Client: The target is uS10, a protein of the eukaryotic small ribosomal subunit. The site is mostly strands and adjoining loops, and the binder is a helical, 69-residue minibinder.

Target sequence: MSAPPIKPTKTAETEGEVIHRIRITLTSRNVQAVEKVCAELKNKALDKNLKVSGPVRMPTKILKLLVRKSPCGEGTNTYDRFQMRIHKRVLDLHSPSEVVRQLTNISIDAGVDVEVIIAN

Starting binder: PDWEKVIEGMNLVLVRLMMEYVIEYIEKYERMLREGKGDEEEIRYKIRIFKEVLEYLKRLYEELKREEQ

The two are predicted to dock like this:
Amino acid sequence: MSAPPIKPTKTAETEGEVIHRIRITLTSRNVQAVEKVCAELKNKALDKNLKVSGPVRMPTKILKLLVRKSPCGEGTNTYDRFQMRIHKRVLDLHSPSEVVRQLTNISIDAGVDVEVIIAN
Amino acid sequence: PDWEKVIEGMNLVLVRLMMEYVIEYIEKYERMLREGKGDEEEIRYKIRIFKEVLEYLKRLYEELKREEQ
Repeated sequence: MSAPPIKPTKTAETEGEVIHRIRITLTSRNVQAVEKVCAELKNKALDKNLKVSGPVRMPTKILKLLVRKSPCGEGTNTYDRFQMRIHKRVLDLHSPSEVVRQLTNISIDAGVDVEVIIAN
Repeated sequence: PDWEKVIEGMNLVLVRLMMEYVIEYIEKYERMLREGKGDEEEIRYKIRIFKEVLEYLKRLYEELKREEQ
């Protein structure tokens, strides 16, 4: 009778199973782009059965640049006001960090800045 | 100039977004010069100012990058 021991062929699993509360902040000058990316991230997270909260729409931040209208200082105090609008959305999810990296790879070309913070 | 004060308080993300914004305006004004649209002298003035803003933003960006690391 032979009774060979059979070694498990699986390697030890990594520590990527730890579930973190993760906050994803999306920032853009383009409201349509930030909403698109936000919806895509939420849908992908739900497809992976992650708990998702949000999106929270932060108040639009407006940055103002004042530039004189007259080039030569003709004594007029009139200015052009250039406004840049900043749109920010926040998503919270419970996920391993590795899964979040996979989810966030999609947004670089959309003009959306993605910031990921482990929140507790 | 008032624009320096607005820019001075910005973080890295806002600086990058403002650089993109300013570049878009520079390109718009340069296109207007080529097409002969608008007041040439006023447009050249705007381009000069926006290029000064862009150079300030570039220096600030590099400074903030160093502080991040």

Consultant: The site includes the target's hydrophobic L63, L65, V67, F82, M84 and I86, and its charged R29, K61, D80 and D113. All structures and binding effects here are model predictions, not experimental findings. Mutations are always in the binder, and the residues they contact are the target's. Each variant is built on and compared with the best design so far, the parent sequence.

Client: In the starting binder, L14 rests against target L63 and I86, while E42 sits near the like-charged D80. Does predicted binding rise after L14E/E42Y?

Consultant: Yes, it rises, and this becomes the parent sequence. E14 keeps those contacts and adds a salt bridge to K61, while Y42 hydrogen-bonds to D80. Gaining a charge pair and removing a repulsion could both help.

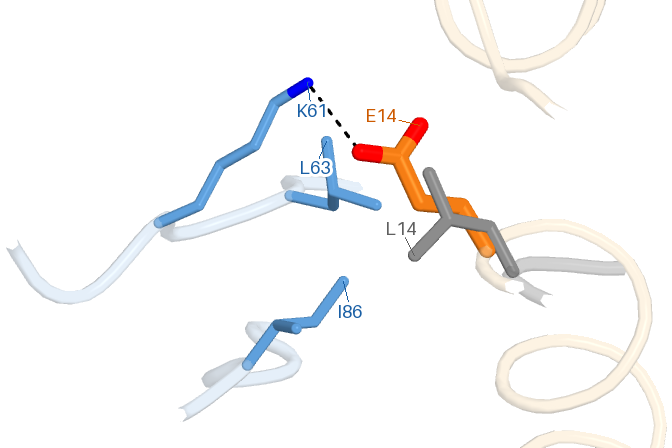
L14E beside target K61, L63 and I86, with the old side chain gray, the new one orange and target residues blue. Dashes in these pictures mark polar contacts in a single prediction; the text goes by what most predictions agree on, which may be fewer bonds.

Client: V13 touches target T27 and D113, and E20 forms a salt bridge with R29. Suppose I claim V13A/E20M is a better binder. Do you agree?

Consultant: I disagree; it is predicted to bind worse. A13 no longer reaches T27, and the uncharged M20 only grazes R29. Either loss could be responsible.

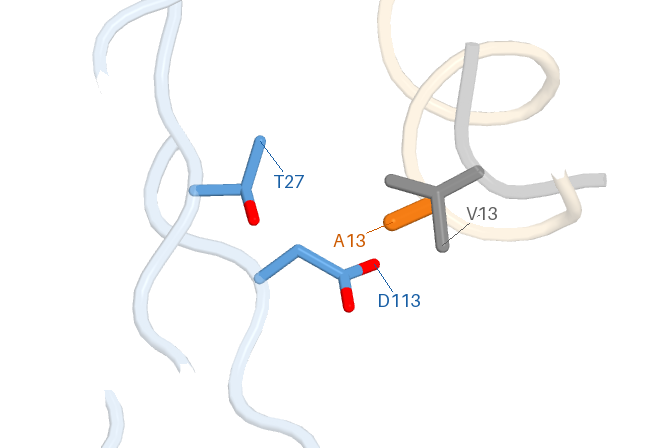
V13A with target T27 and D113.

Client: E14 pairs with target K61, E20 pairs with R29, and F50 lies against F82. Would E14P/E20Q/F50N lose grip?

Consultant: Yes, its predicted grip loosens greatly, and no reliable bound arrangement emerges. Proline may disrupt helix 2, and the variant also gives up charged partners and an aromatic ring, so the cause is unclear.

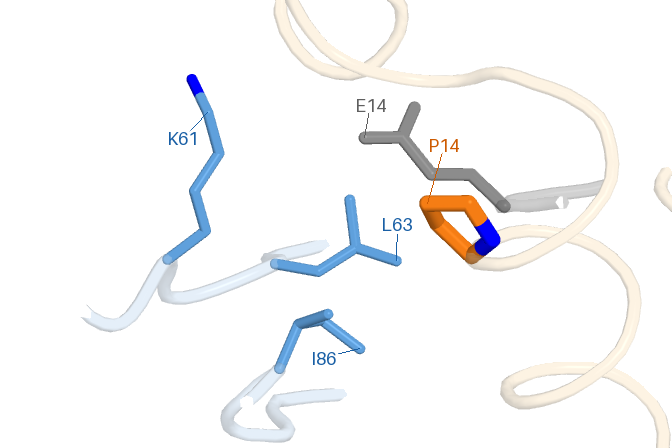
E14P with target K61, L63 and I86.

Client: L17 contacts target R29, M84 and I86, E20 pairs with R29, and the binder's Y29 brushes F82. Does binding rise after L17A/E20K/Y29H?

Consultant: No, predicted binding falls sharply, and the binder cannot be placed with confidence. Plausibly, alanine leaves a hydrophobic gap while lysine brings a positive charge up to the target's arginine.

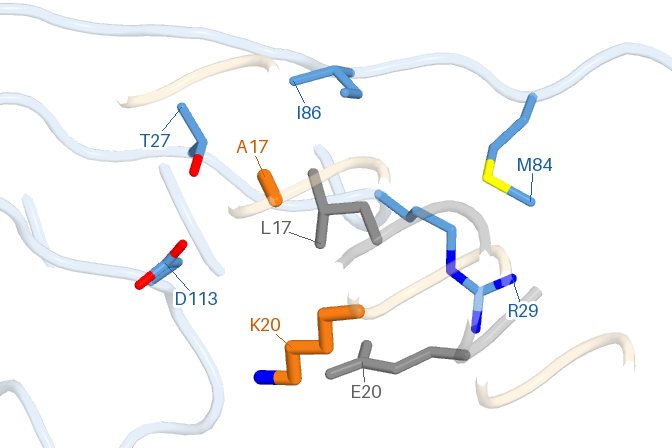
L17A/E20K with target T27, R29, M84, I86 and D113.

Client: L17F/K46M changes that same leucine, plus a lysine that touches target V67, pairs with D80 and hydrogen-bonds to the R68 backbone. Is it fair to call this a better binder?

Consultant: Yes, it is predicted to bind better and becomes the parent sequence. F17 keeps the leucine's contacts and extends to T27, S28 and D113. M46 gives up the polar bonds and lies against V67 and F82. Broader packing probably helps, though neither mutation is isolated.

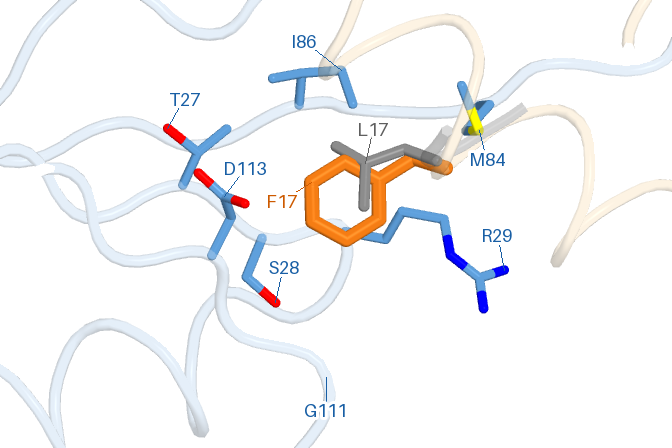
L17F among target T27, S28, R29, M84, I86 and D113.

Client: E20 and E24 both pair with target R29, and Y42 hydrogen-bonds to D80. Would E20D/E24D/Y42T lose grip?

Consultant: Yes, its modelled grip loosens. D24 keeps its salt bridge, but D20 hardly reaches R29, and T42 leaves D80 and just skims K69. Shorter side chains may struggle to span the gap, and aspartate is less favorable in helices than glutamate.

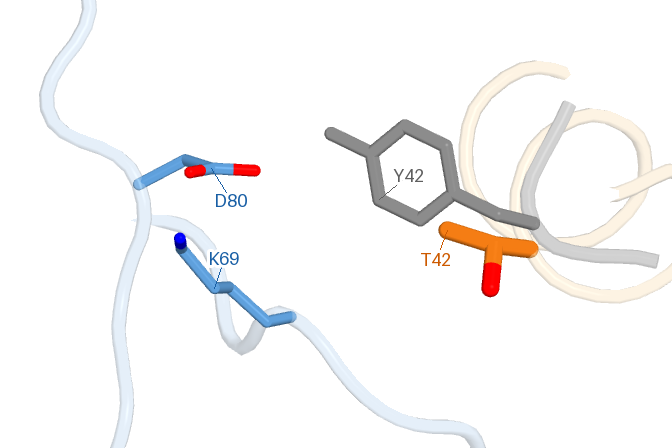
Y42T with target K69 and D80.

Client: Y25 leans on target F82. Y45 lies along R68, K69, S70 and P71, hydrogen-bonding to the R68 backbone. Does binding rise after Y25K/Y45F?

Consultant: No, it is predicted to fall. K25 makes little contact with F82. F45 stays against K69, S70 and P71 but, lacking the hydroxyl, loses R68. Either tyrosine could matter.

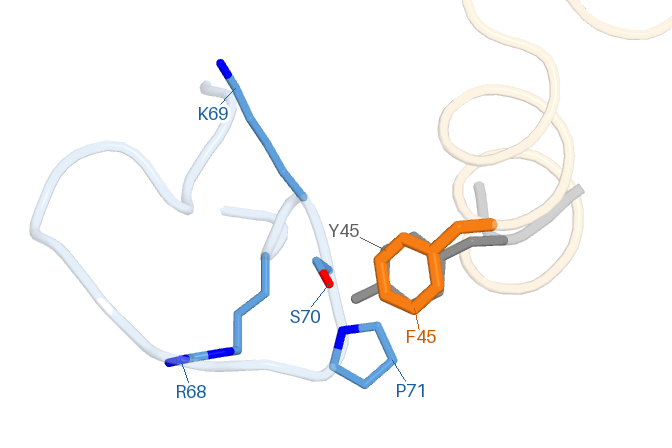
Y45F with target R68, K69, S70 and P71.

Client: M10 touches target L63, E24 pairs with R29, and Y45 bonds to R68. Say I claim M10F/E24D/Y45H binds better. Do you agree?

Consultant: I disagree; the prediction is weaker binding. F10 still meets L63, D24 keeps its bridge, and H45 retains the hydrogen bond. However, H45 loses packing with R68, as does the binder's E14 with K61. These modest changes do not clearly explain the result.

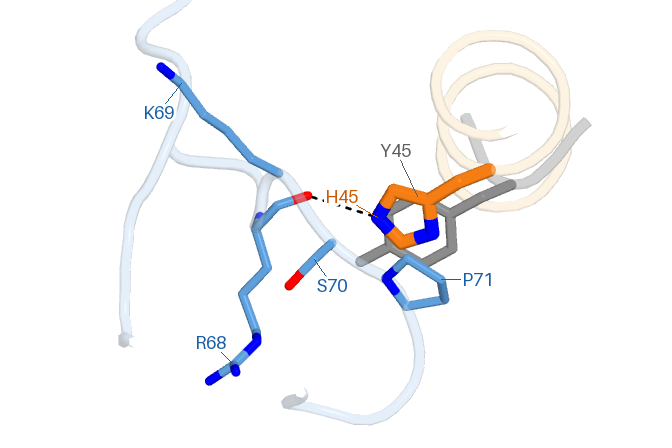
Y45H with target R68, K69, S70 and P71.

Client: With V13 against target T27 and D113, and E24 paired with R29, would V13S/E24F lose grip?

Consultant: Yes, its predicted grip loosens greatly. S13 hydrogen-bonds to D113 but leaves T27, and F24 finds no lasting partner. The new bond apparently cannot make up for the lost packing and salt bridge.

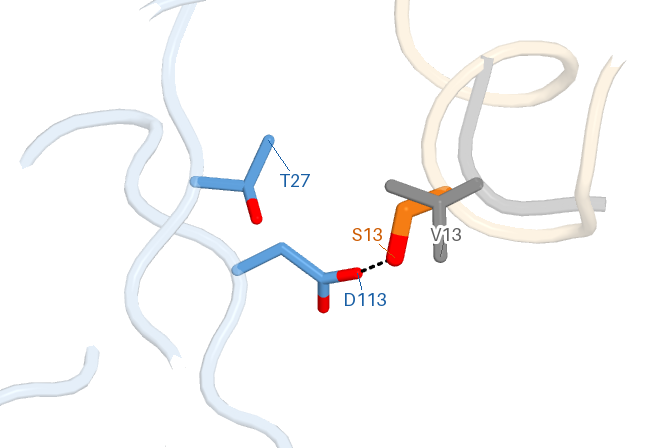
V13S with target T27 and D113.

Client: V13I/Y42F/F50L alters that valine, the tyrosine bonded to target D80, and the phenylalanine against F82. Does binding rise?

Consultant: No, computed binding falls steeply. I13 touches D113 but not T27, F42 meets K69 without bonding to D80, and L50 still contacts F82. No mutation is isolated, but alanine, serine and isoleucine at position 13 all lose T27, suggesting a close fit for valine.

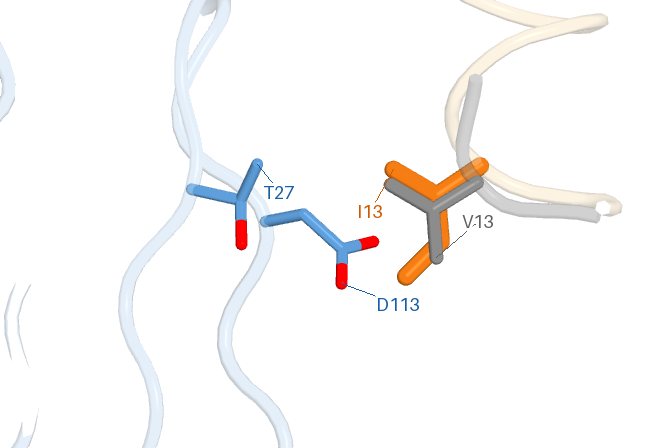
V13I with target T27 and D113.

Client: V6 grazes target K64, M18 lies against L65 and M84, and E20 pairs with R29. Would you agree that V6T/M18N/E20M binds better?

Consultant: I disagree; it is predicted to bind far worse. T6 gains a hydrogen bond to the K64 backbone, but N18 loses L65 and M20 forfeits the salt bridge. A short, polar asparagine probably suits this hydrophobic patch poorly.

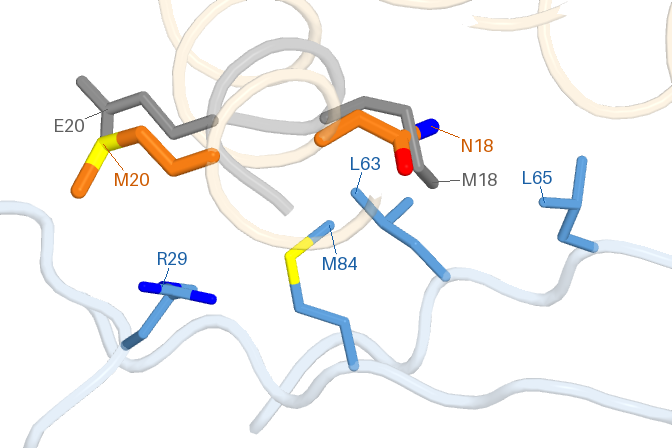
M18N/E20M with target R29, L63, L65 and M84.

Client: Y21 contacts target F82, Q83 and M84 and hydrogen-bonds to the Q83 backbone. V6 skims K64, and Y42 bonds to D80. Would V6A/Y21F/Y42E lose grip?

Consultant: No, its predicted grip stays about the same, so the parent sequence stands. F21 keeps the packing without the hydrogen bond, A6 still skims K64, and E42 only brushes S70. Both tyrosine bonds look dispensable, although new contacts from the binder's F50 and V53 to L65 may compensate.

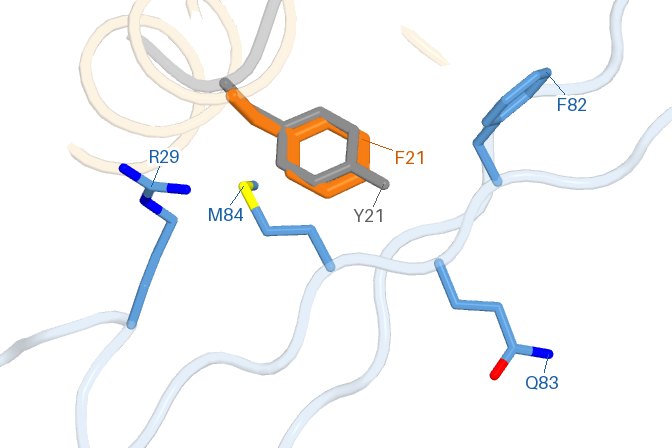
Y21F with target R29, F82, Q83 and M84.

Client: E14 pairs with target K61, R16 pairs with D113, and Y25 rests on F82. Does binding rise after E14M/R16M/Y25N?

Consultant: No, it falls in the prediction. M14 still touches K61 and L63, but neither methionine can form a salt bridge, and M16 and N25 scarcely reach D113 and F82. Lost charge pairing and lost ring packing may both contribute.

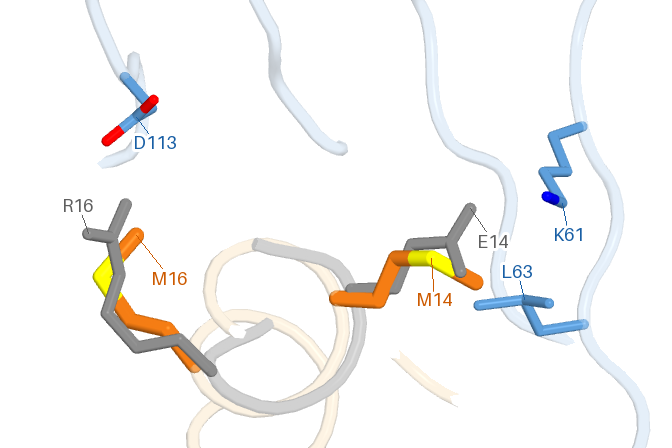
E14M/R16M with target K61, L63 and D113.

Client: D2 lightly touches target L66 and Y79, Y21 lies along F82, Q83 and M84, and L60 has no stable target contact. Suppose I claim D2P/Y21F/L60R binds better. Do you agree?

Consultant: I agree; it is predicted to bind better and becomes the parent sequence. P2 settles against L66 and Y79, F21 keeps its packing without the Q83 hydrogen bond, and R60 stays clear of the target. Proline suits both a helix start and a nonpolar surface, making it a plausible but unproven source of the gain.

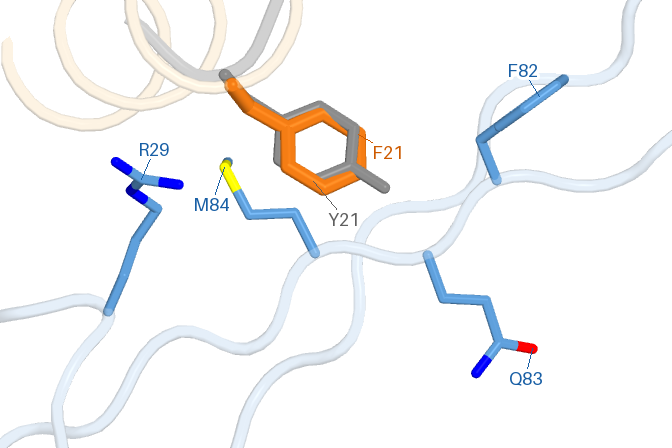
Y21F beside target R29, F82, Q83 and M84.

Client: R16 pairs with target D113, while Y42 touches K69 and bonds to D80. Would R16K/Y42Q lose grip?

Consultant: No, its modelled grip is about unchanged, and the parent sequence stays. K16 preserves the salt bridge, so a positive charge seems sufficient there. Q42 only grazes S70, again suggesting that the D80 bond is optional.

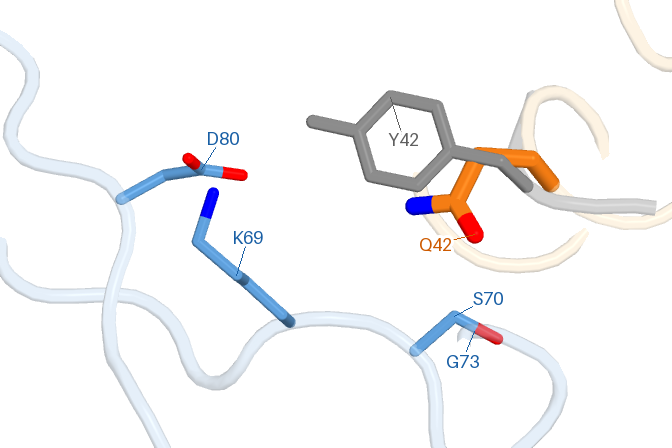
Y42Q with target K69, S70, G73 and D80.

Client: F17 spans target T27, S28, R29, M84, I86, G111 and D113, and V22 just reaches L65. Does binding rise after F17N/V22Y?

Consultant: No, predicted binding drops sharply. N17 keeps R29, M84 and I86 and gains a backbone hydrogen bond with R29, but loses the rest. Y22 presses against L65, while the binder's P2 leaves L66 and Y79. Position 17 probably needs hydrophobic bulk, though the tyrosine may also crowd the interface.

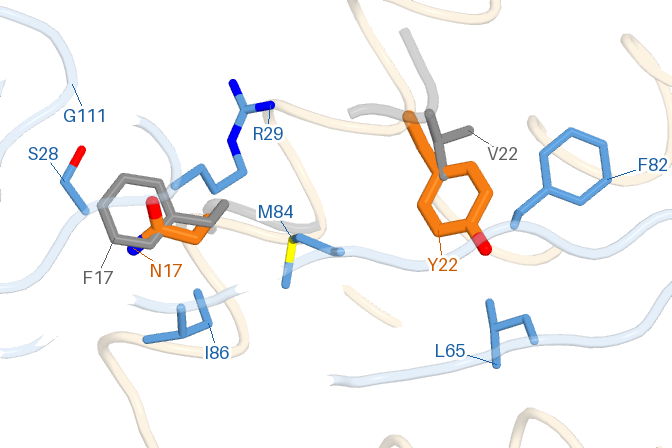
F17N/V22Y with target S28, R29, L65, F82, M84 and I86.

Client: R48 brushes target P71, and V53 brushes L65. Would you agree that R48V/V53W is a better binder?

Consultant: I disagree; it is expected to bind far worse. W53 contacts L65 and V67, but V48 has no lasting partner. The binder's P2 loses L66 and Y79, and its E14 loses L63. The large tryptophan may push the binder out of position.

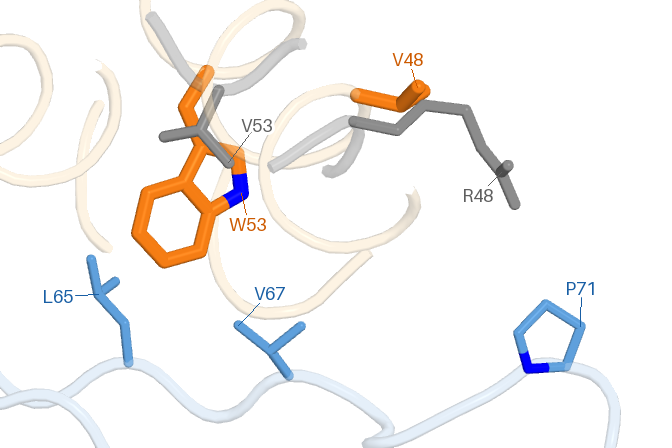
R48V/V53W with target L65, V67 and P71.

Client: P2 rests on target L66 and Y79, and V6 grazes K64. Would P2L/V6T lose grip?

Consultant: No, its predicted grip stays about the same, so neither mutation is kept. L2 covers the same residues and T6 still grazes K64, suggesting that nonpolar contact at position 2 matters more than proline itself.

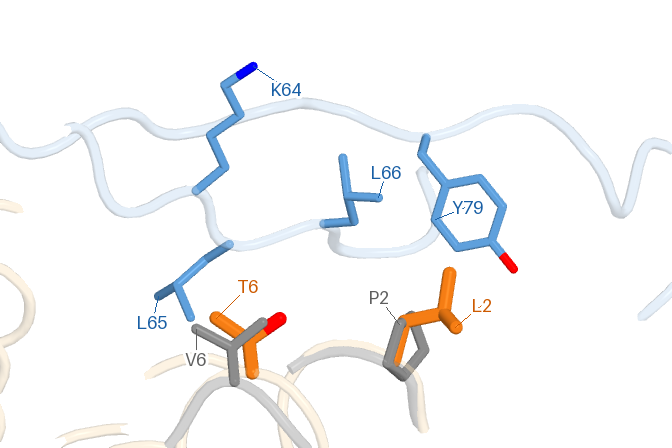
P2L/V6T with target K64, L65, L66 and Y79.

Client: Which design is best overall?

Consultant: The one carrying D2P/L14E/L17F/Y21F/E42Y/K46M/L60R. It is predicted to bind far better than the starting binder, with a confidently modelled interface.

Final sequence: PPWEKVIEGMNLVEVRFMMEFVIEYIEKYERMLREGKGDEEYIRYMIRIFKEVLEYLKRRYEELKREEQ

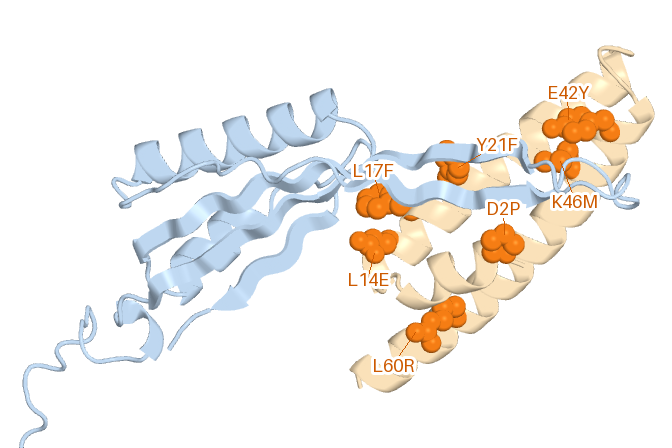
The whole final complex, with the target pale blue, the binder pale orange and side chains that differ from the start as orange spheres.

Client: What does this target want from a binder?

Consultant: The predictions favor a hydrophobic center bordered by complementary charges, though mutations always come in groups, so each preference is an inference. On helix 2, they favor valine at 13 against target T27, a large hydrophobic residue at 17 over M84 and I86, methionine at 18 against L65, and aromatic rings at 21 and 25 by F82. Around these, they favor glutamate at 14 for K61, glutamates at 20 and 24 for R29, and arginine or lysine at 16 for D113.

On helix 3, they favor tyrosine at 45 along target R68 to P71, and the binder's hydrophobic M46, I49 and F50 over V67 and F82. A nonpolar residue at 2 suits L66 and Y79, while positions 6 and 42 appear more tolerant. The predictions argue against small or polar residues at 17 and 18, proline within helix 2, losing the charge pairs, and extra bulk at 22 or 53.